Mutating a minibinder against a Chromobacterium DUF3144 protein

The target is a DUF3144 domain-containing protein from Chromobacterium, possibly just one domain of it.

Target sequence: MTSPSTLAKPPPAPSQEQQRLLSQTLDACAMAFNCFALLRSTLTALQSQTPPASHQYLLADLSIQVLDDYAARFQHLYAEVQQAPLEAVSETVTTEIPGA

Starting binder: PSEFVRRVEELRRRLEEGEASPEEVLRELEEVMEEFARAYEDSVLAKHADELFREKAEEAKRAKTGEEARRAVLGILAMVKQMVILVRKVEAQ

This is the structural model for those sequences.
Amino acid sequence: MTSPSTLAKPPPAPSQEQQRLLSQTLDACAMAFNCFALLRSTLTALQSQTPPASHQYLLADLSIQVLDDYAARFQHLYAEVQQAPLEAVSETVTTEIPGA
Amino acid sequence: PSEFVRRVEELRRRLEEGEASPEEVLRELEEVMEEFARAYEDSVLAKHADELFREKAEEAKRAKTGEEARRAVLGILAMVKQMVILVRKVEAQ
Repeated sequence: MTSPSTLAKPPPAPSQEQQRLLSQTLDACAMAFNCFALLRSTLTALQSQTPPASHQYLLADLSIQVLDDYAARFQHLYAEVQQAPLEAVSETVTTEIPGA
Repeated sequence: PSEFVRRVEELRRRLEEGEASPEEVLRELEEVMEEFARAYEDSVLAKHADELFREKAEEAKRAKTGEEARRAVLGILAMVKQMVILVRKVEAQ
């Protein structure tokens, strides 16, 4: 029996443009993560050639802290974008059953 | 020099246009990186970059879906492009 066509209307899907933008955002985040890893590795290599109390070592250490902060911000964005379709569906229903 | 960048950019284009699988692209990129590491074998920076590449490549091989693999390889391609540019500039000094 082939009777699938009488199904209830599915929830609205993201538009083709929205899907493309979400995918491009995820791609950009992946590129950013990897490039930040390269920069971090470069700064670590610099530190291996400098005394720990030197200005160069301390500047590299500060730069790594900034890189780590922005890497975390992009990782957060990545997670938010991956959740966007699920949040839209949850927002449509709004009532969640607590517990269980 | 710019030949490495051109090869990496061609691999990225093939991946983005669906002309090659993530696995094929990564394999070819490993060949590019072997040549790059040989060309800069005396560079501390290139050595660290190669070590990072190997780590990222192994992570990409553990991807569970094609989309996961594609995105991981895309990130590696972006990284390697910048890696080649950086090493060339530093070692040309």

All structures and binding effects here come from computation rather than measurement.

Round 1 makes Q82D in the starting binder, the initial baseline. Gln82, on binder helix 4, grazes the target's Cys35 and Leu38. The variant is predicted to bind far less strongly than the baseline, and no reliable complex emerges. A short, charged side chain probably sits poorly beside these largely nonpolar neighbours.

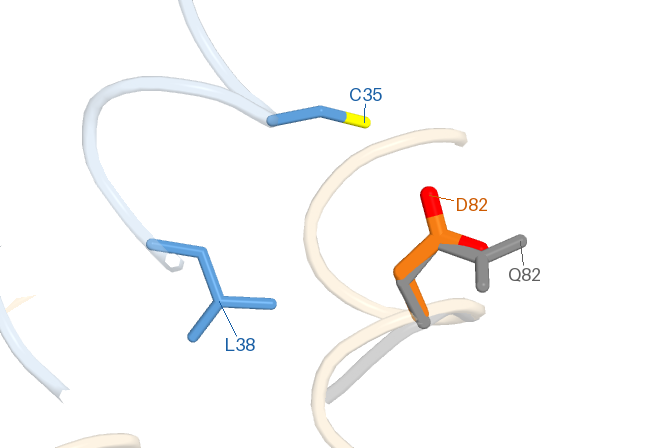
Q82D laid onto the baseline pose near target Cys35 and Leu38, with the old side chain gray, the new one orange and target residues blue. Each close-up shows one of several predicted models, with close polar atoms joined by dashes; the description keeps to bonds found in a majority of the models.

Round 2 tries E67I on helix 4, where the glutamate brushes target Ser23. In simulations of the complex, the variant is predicted to bind less favorably than the baseline, and it is dropped. Ile67 makes no lasting contact, and binder Leu74 loses touch with target Asp27. A polar residue may suit this edge of the site, though the evidence is thin.

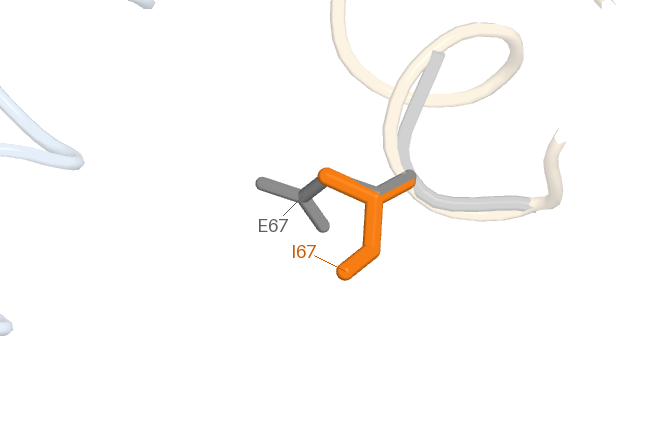
E67I, with the old binder laid onto the new pose and no target residue close enough to draw.

Round 3 combines L52A and I76V. Leu52, on helix 3, rests against target Ala37 and Leu38, while Ile76, on helix 4, just reaches target Asn34. The pair is predicted to be highly unfavorable for binding, and the baseline stays. The binder's placement becomes uncertain. Both mutations remove hydrophobic bulk and could leave gaps, but their effects cannot be separated.

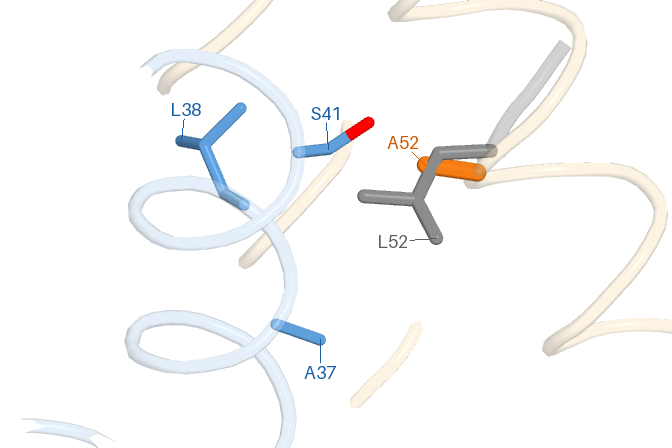
L52A beside target Ala37, Leu38 and Ser41.

Round 4 tests R71S. Arg71, on helix 4, lies against target Leu26, Ala30 and Tyr78 and forms a salt bridge with Asp27. In short, the prediction is much worse, with no dependable pose. Arginine offers a long aliphatic stem for nonpolar surfaces and a charged tip for the aspartate, and serine has neither.

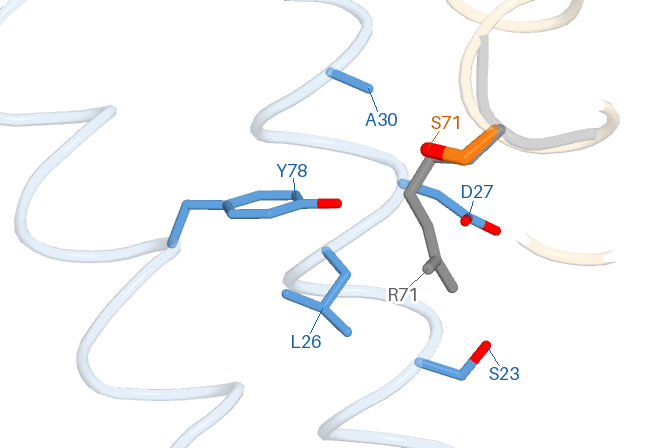
R71S laid onto the baseline pose near target Leu26, Asp27, Ala30 and Tyr78.

Round 5 moves next door with R70I. Binder Arg70 also forms a salt bridge with target Asp27. As a result of the mutation, predicted affinity falls sharply, and the binder finds no definite position. Isoleucine cannot pair with a carboxylate, which may account for the loss.

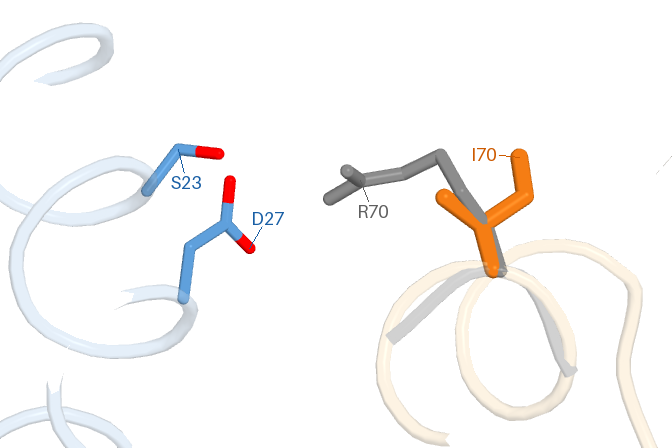
R70I laid onto the baseline pose near target Ser23 and Asp27.

Round 6 makes L86S further along helix 4, where the leucine leans on target Thr42. The variant is expected to bind much more weakly than the baseline, and its docking is unresolved. A small polar serine probably cannot replace the cover that leucine gives the threonine.

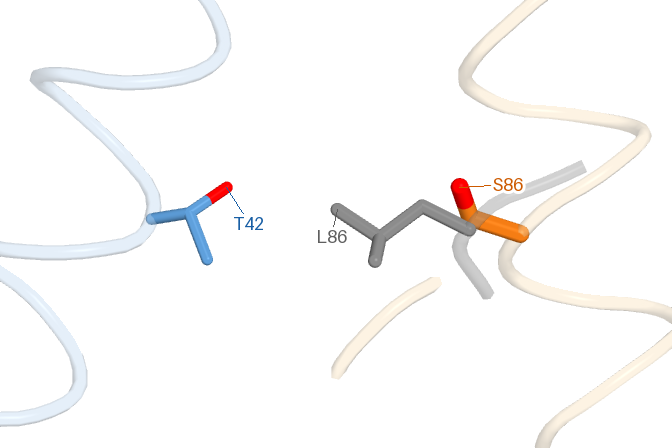
L86S beside target Thr42.

Round 7 tries A78M. Ala78, on helix 4, sits against target Met31. The simulated variant is predicted to bind far less favorably than the baseline and yields no trustworthy complex. If an alanine already reaches the target here, there may be no room for a methionine.

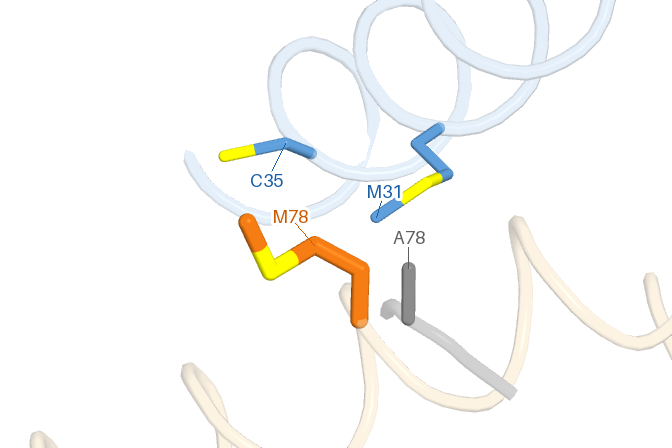
A78M beside target Met31 and Cys35.

Round 8 tests L52M, replacing the binder leucine that meets target Ala37 and Leu38. The mutation is computed to be strongly unfavorable for binding, leaving the pose in doubt. Methionine is hydrophobic and similar in size, so leucine's branched shape may be what matters.

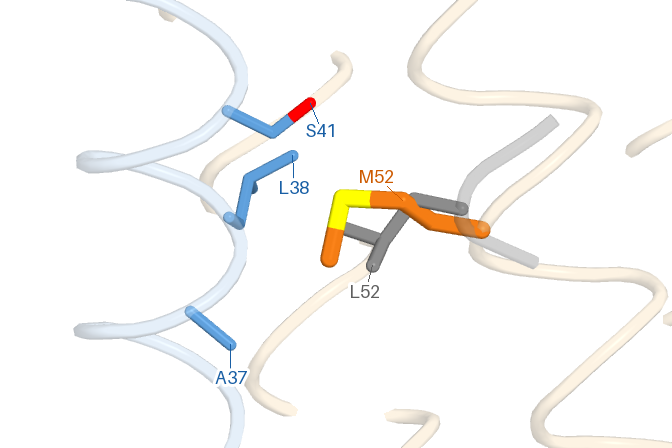
L52M beside target Ala37, Leu38 and Ser41.

Round 9 pairs V44E with R71E. Val44, on helix 3, skims target Gln49, and Arg71 bridges to target Asp27 while covering Leu26, Ala30 and Tyr78. Summed up, the forecast is far worse, without a credible complex. Glu71 would plausibly repel the aspartate, although V44E may share the blame.

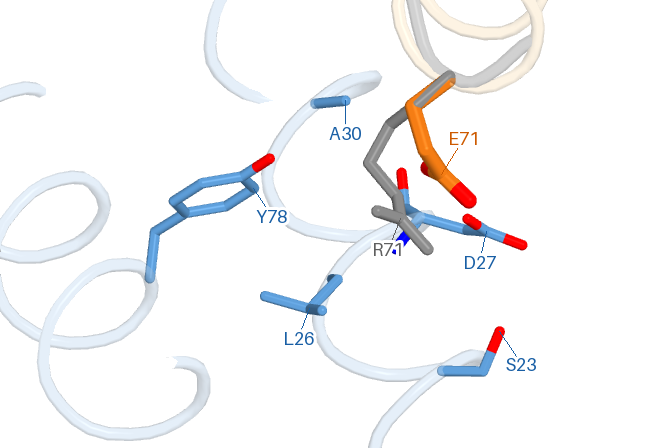
R71E laid onto the baseline pose near target Leu26, Asp27, Ala30 and Tyr78.

Round 10 makes M83I on helix 4, where the methionine contacts target Leu38. Modelled affinity drops steeply, and no clear binding mode remains. Isoleucine is shorter and branches near the backbone, so it may fail to reach the leucine as a flexible methionine does.

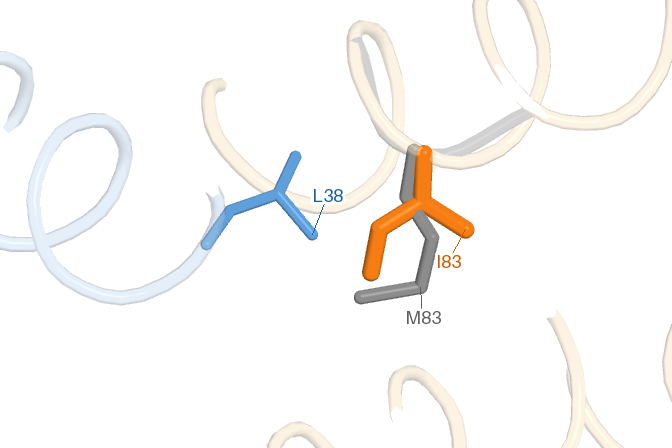
M83I laid onto the baseline pose near target Leu38.

Round 11 tries R71K, at the binder arginine spanning target Leu26, Asp27, Ala30 and Tyr78. The variant is predicted to bind far less strongly than the baseline and cannot be placed reliably. Positive charge alone is evidently insufficient. Arginine's reach and flat, hydrogen-bonding guanidinium group probably count too.

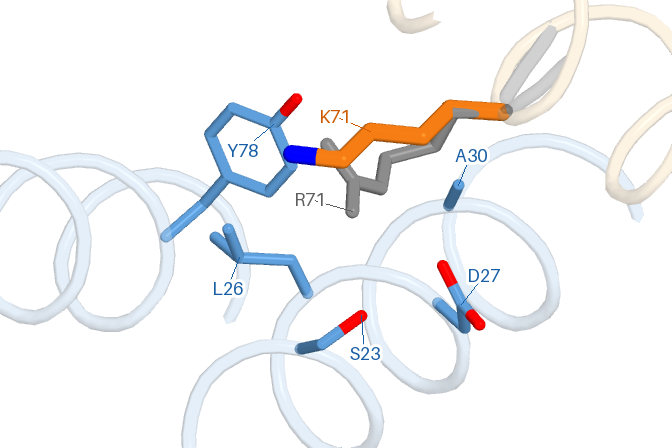
R71K laid onto the baseline pose near target Leu26, Asp27, Ala30 and Tyr78.

Round 12 combines E67D and R70K. Binder Glu67 lightly touches target Ser23, and Arg70 pairs with target Asp27. In simulation the variant is computed to bind much less favorably, again without a settled pose, so the starting design remains the baseline. Both charges survive on shorter side chains, which suggests that geometry matters, but neither mutation is isolated.

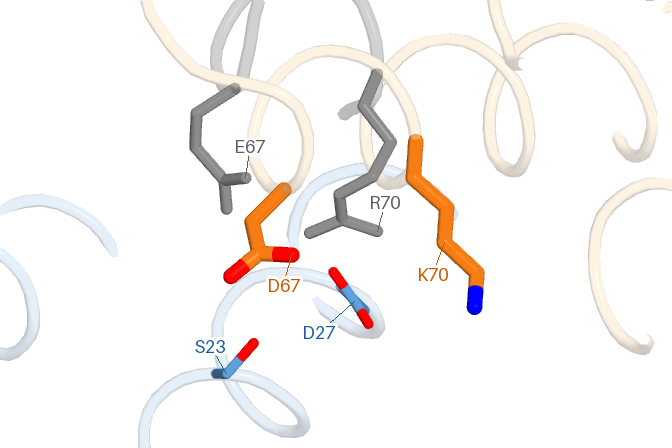
R70K and E67D beside target Ser23 and Asp27.

Round 13 tests A49Y on helix 3, where the alanine has no regular contact with the target. The mutation is predicted to favor binding, and the variant becomes the baseline. Tyr49 lies across target Leu38, Ser41 and Thr42 and hydrogen-bonds to Thr42. An aromatic ring with a hydroxyl seems well matched to this partly nonpolar, partly polar patch.

The neighbours adjust as well. Binder Val44 now rests on target Gln49, and His48 gains contact with target Thr44 and a backbone hydrogen bond to Ser41. Binder Leu52, Leu74 and Ala78 lose their contacts with target Leu38, Asp27 and Met31, respectively, so the gain may reflect a shift toward helix 3.

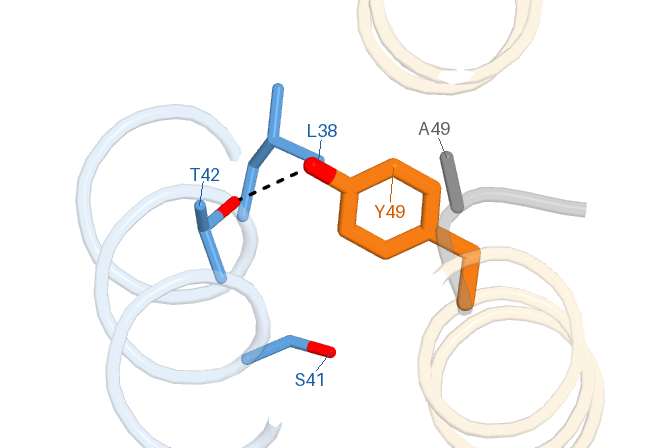
A49Y beside target Leu38, Ser41 and Thr42.

Round 14 adds E67I and V84I, both on helix 4. Glu67 grazes target Ser23, while Val84 makes no consistent target contact. In a word, the prediction is better, and both mutations join the baseline. Neither isoleucine engages the target steadily, and binder Arg71 loses target Tyr78, so the contacts do not explain the gain. E67I alone fared worse in round 2, but the background has changed, so V84I cannot simply take the credit.

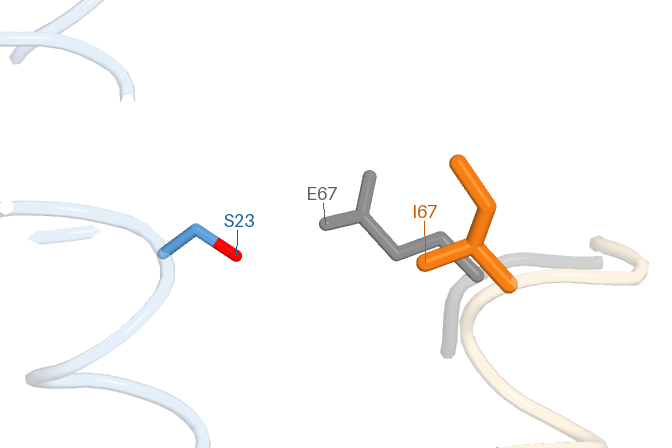
E67I beside target Ser23.

Round 15 makes L45F on helix 3, where the leucine meets target Thr42. Predicted affinity holds about level, and the baseline keeps its leucine. Phe45 retains Thr42 and also reaches target Ala45 and Leu46. There appears to be room for a ring, but touching more surface brings no clear benefit.

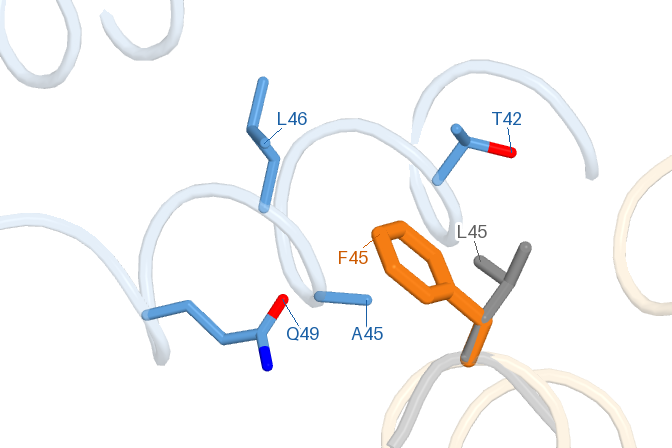
L45F beside target Thr42, Ala45, Leu46 and Gln49.

Round 16 tries G75A on helix 4. The glycine's backbone hydrogen-bonds to target Asn34. The variant is expected to bind more strongly than the baseline and replaces it. Ala75 keeps that bond and sets its methyl against target Ala30 and Met31. Binder Lys56, Arg71 and Ala78 also gain close contact with target Asn34, Asp27 and Met31, respectively. The methyl probably fills a small gap, and alanine's greater helix propensity may steady the surrounding residues.

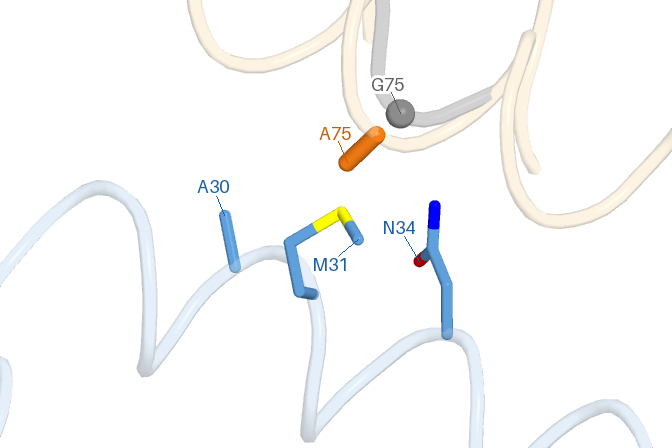
G75A beside target Ala30, Met31 and Asn34.

Round 17 tests L52K. In this baseline, binder Leu52 contacts target Ala37. In the modelled complex, the variant is predicted to bind less favorably, and it is set aside. Lys52 touches target Ala37 and Ser41, while binder Lys56, Ala75 and Leu86 pick up contacts with target Ala37, Asn34 and Leu38, respectively. However, Lys56 and the Ala75 backbone both lose their hydrogen bonds to Asn34. As the earlier substitutions suggest, leucine's shape may hold the interface in register.

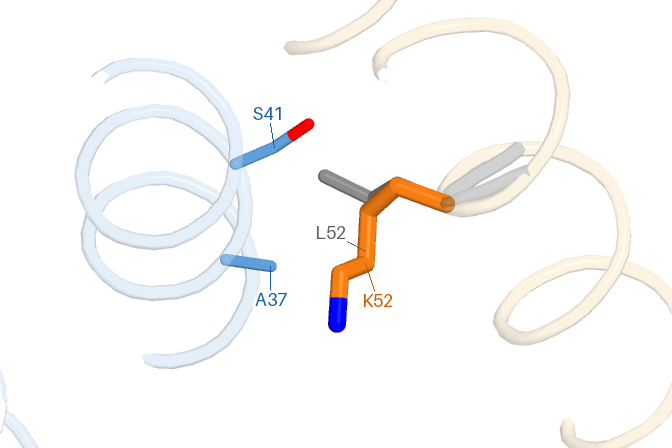
L52K near target Ala37 and Ser41, with the old binder laid onto the new pose.

Round 18 repeats R71S on the current baseline, where the arginine touches target Leu26, Asp27 and Ala30 and keeps its salt bridge. The mutation is predicted to be very unfavorable for binding and is not kept. This time a pose forms, with Ser71 hydrogen-bonded to Asp27, but the nonpolar contacts vanish and binder Ala78 loses target Met31. A neutral hydrogen bond is apparently a poor substitute for arginine's charge and packing.

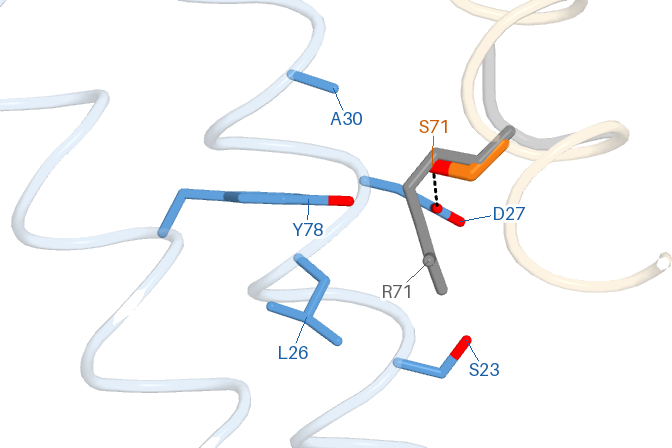
R71S beside target Leu26, Asp27, Ala30 and Tyr78.

Round 19 combines L52N and R71M. Binder Leu52 rests on target Ala37, and Arg71 covers target Leu26 and Ala30 while pairing with Asp27. Put briefly, the prediction is far worse, and the baseline stands. No convincing complex forms. Asparagine brings polarity to a nonpolar contact and methionine cannot make the salt bridge, so either could be responsible.

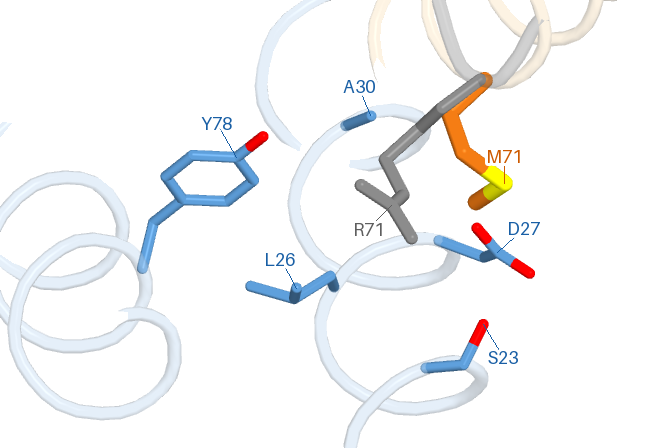
R71M laid onto the baseline pose near target Leu26, Asp27, Ala30 and Tyr78.

The best design overall comes from round 16 and carries A49Y, E67I, G75A and V84I. It is predicted to bind far better than the start, with a confidently modelled interface.

Final binder: PSEFVRRVEELRRRLEEGEASPEEVLRELEEVMEEFARAYEDSVLAKHYDELFREKAEEAKRAKTGIEARRAVLAILAMVKQMIILVRKVEAQ

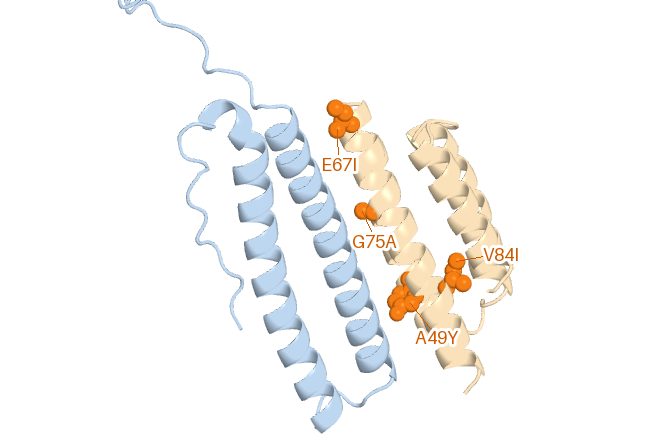
The whole final complex, with the target pale blue, the binder pale orange and the side chains that differ from the start as orange spheres.

The predictions favor a binder whose helices 3 and 4 fit closely along the target's helical surface from Leu26 to Gln49. On helix 4, they favor arginine at 71 to pair with target Asp27 and cover Leu26 and Ala30, alanines at 75 and 78 against target Met31, and Gln82 and Met83 against target Leu38. Arg70 and Leu86 matter in the starting design and are worth keeping, although neither is a steady contact in the final complex. The isoleucines at 67 and 84 are favored as a pair, for unclear reasons.

On helix 3, the predictions favor tyrosine at 49 over target Leu38, Ser41 and Thr42, leucine at 52 against target Ala37, and leucine or phenylalanine at 45. Binder Val44 and His48 extend the interface, while Lys56, Met79 and the Ala75 backbone gather around target Asn34, whose hydrogen bonds seem worth preserving. The predictions disfavor replacing the binder's Arg71 or Leu52, even with similar residues, as well as bulk at 78, aspartate at 82, isoleucine at 83 and a small polar residue at 86.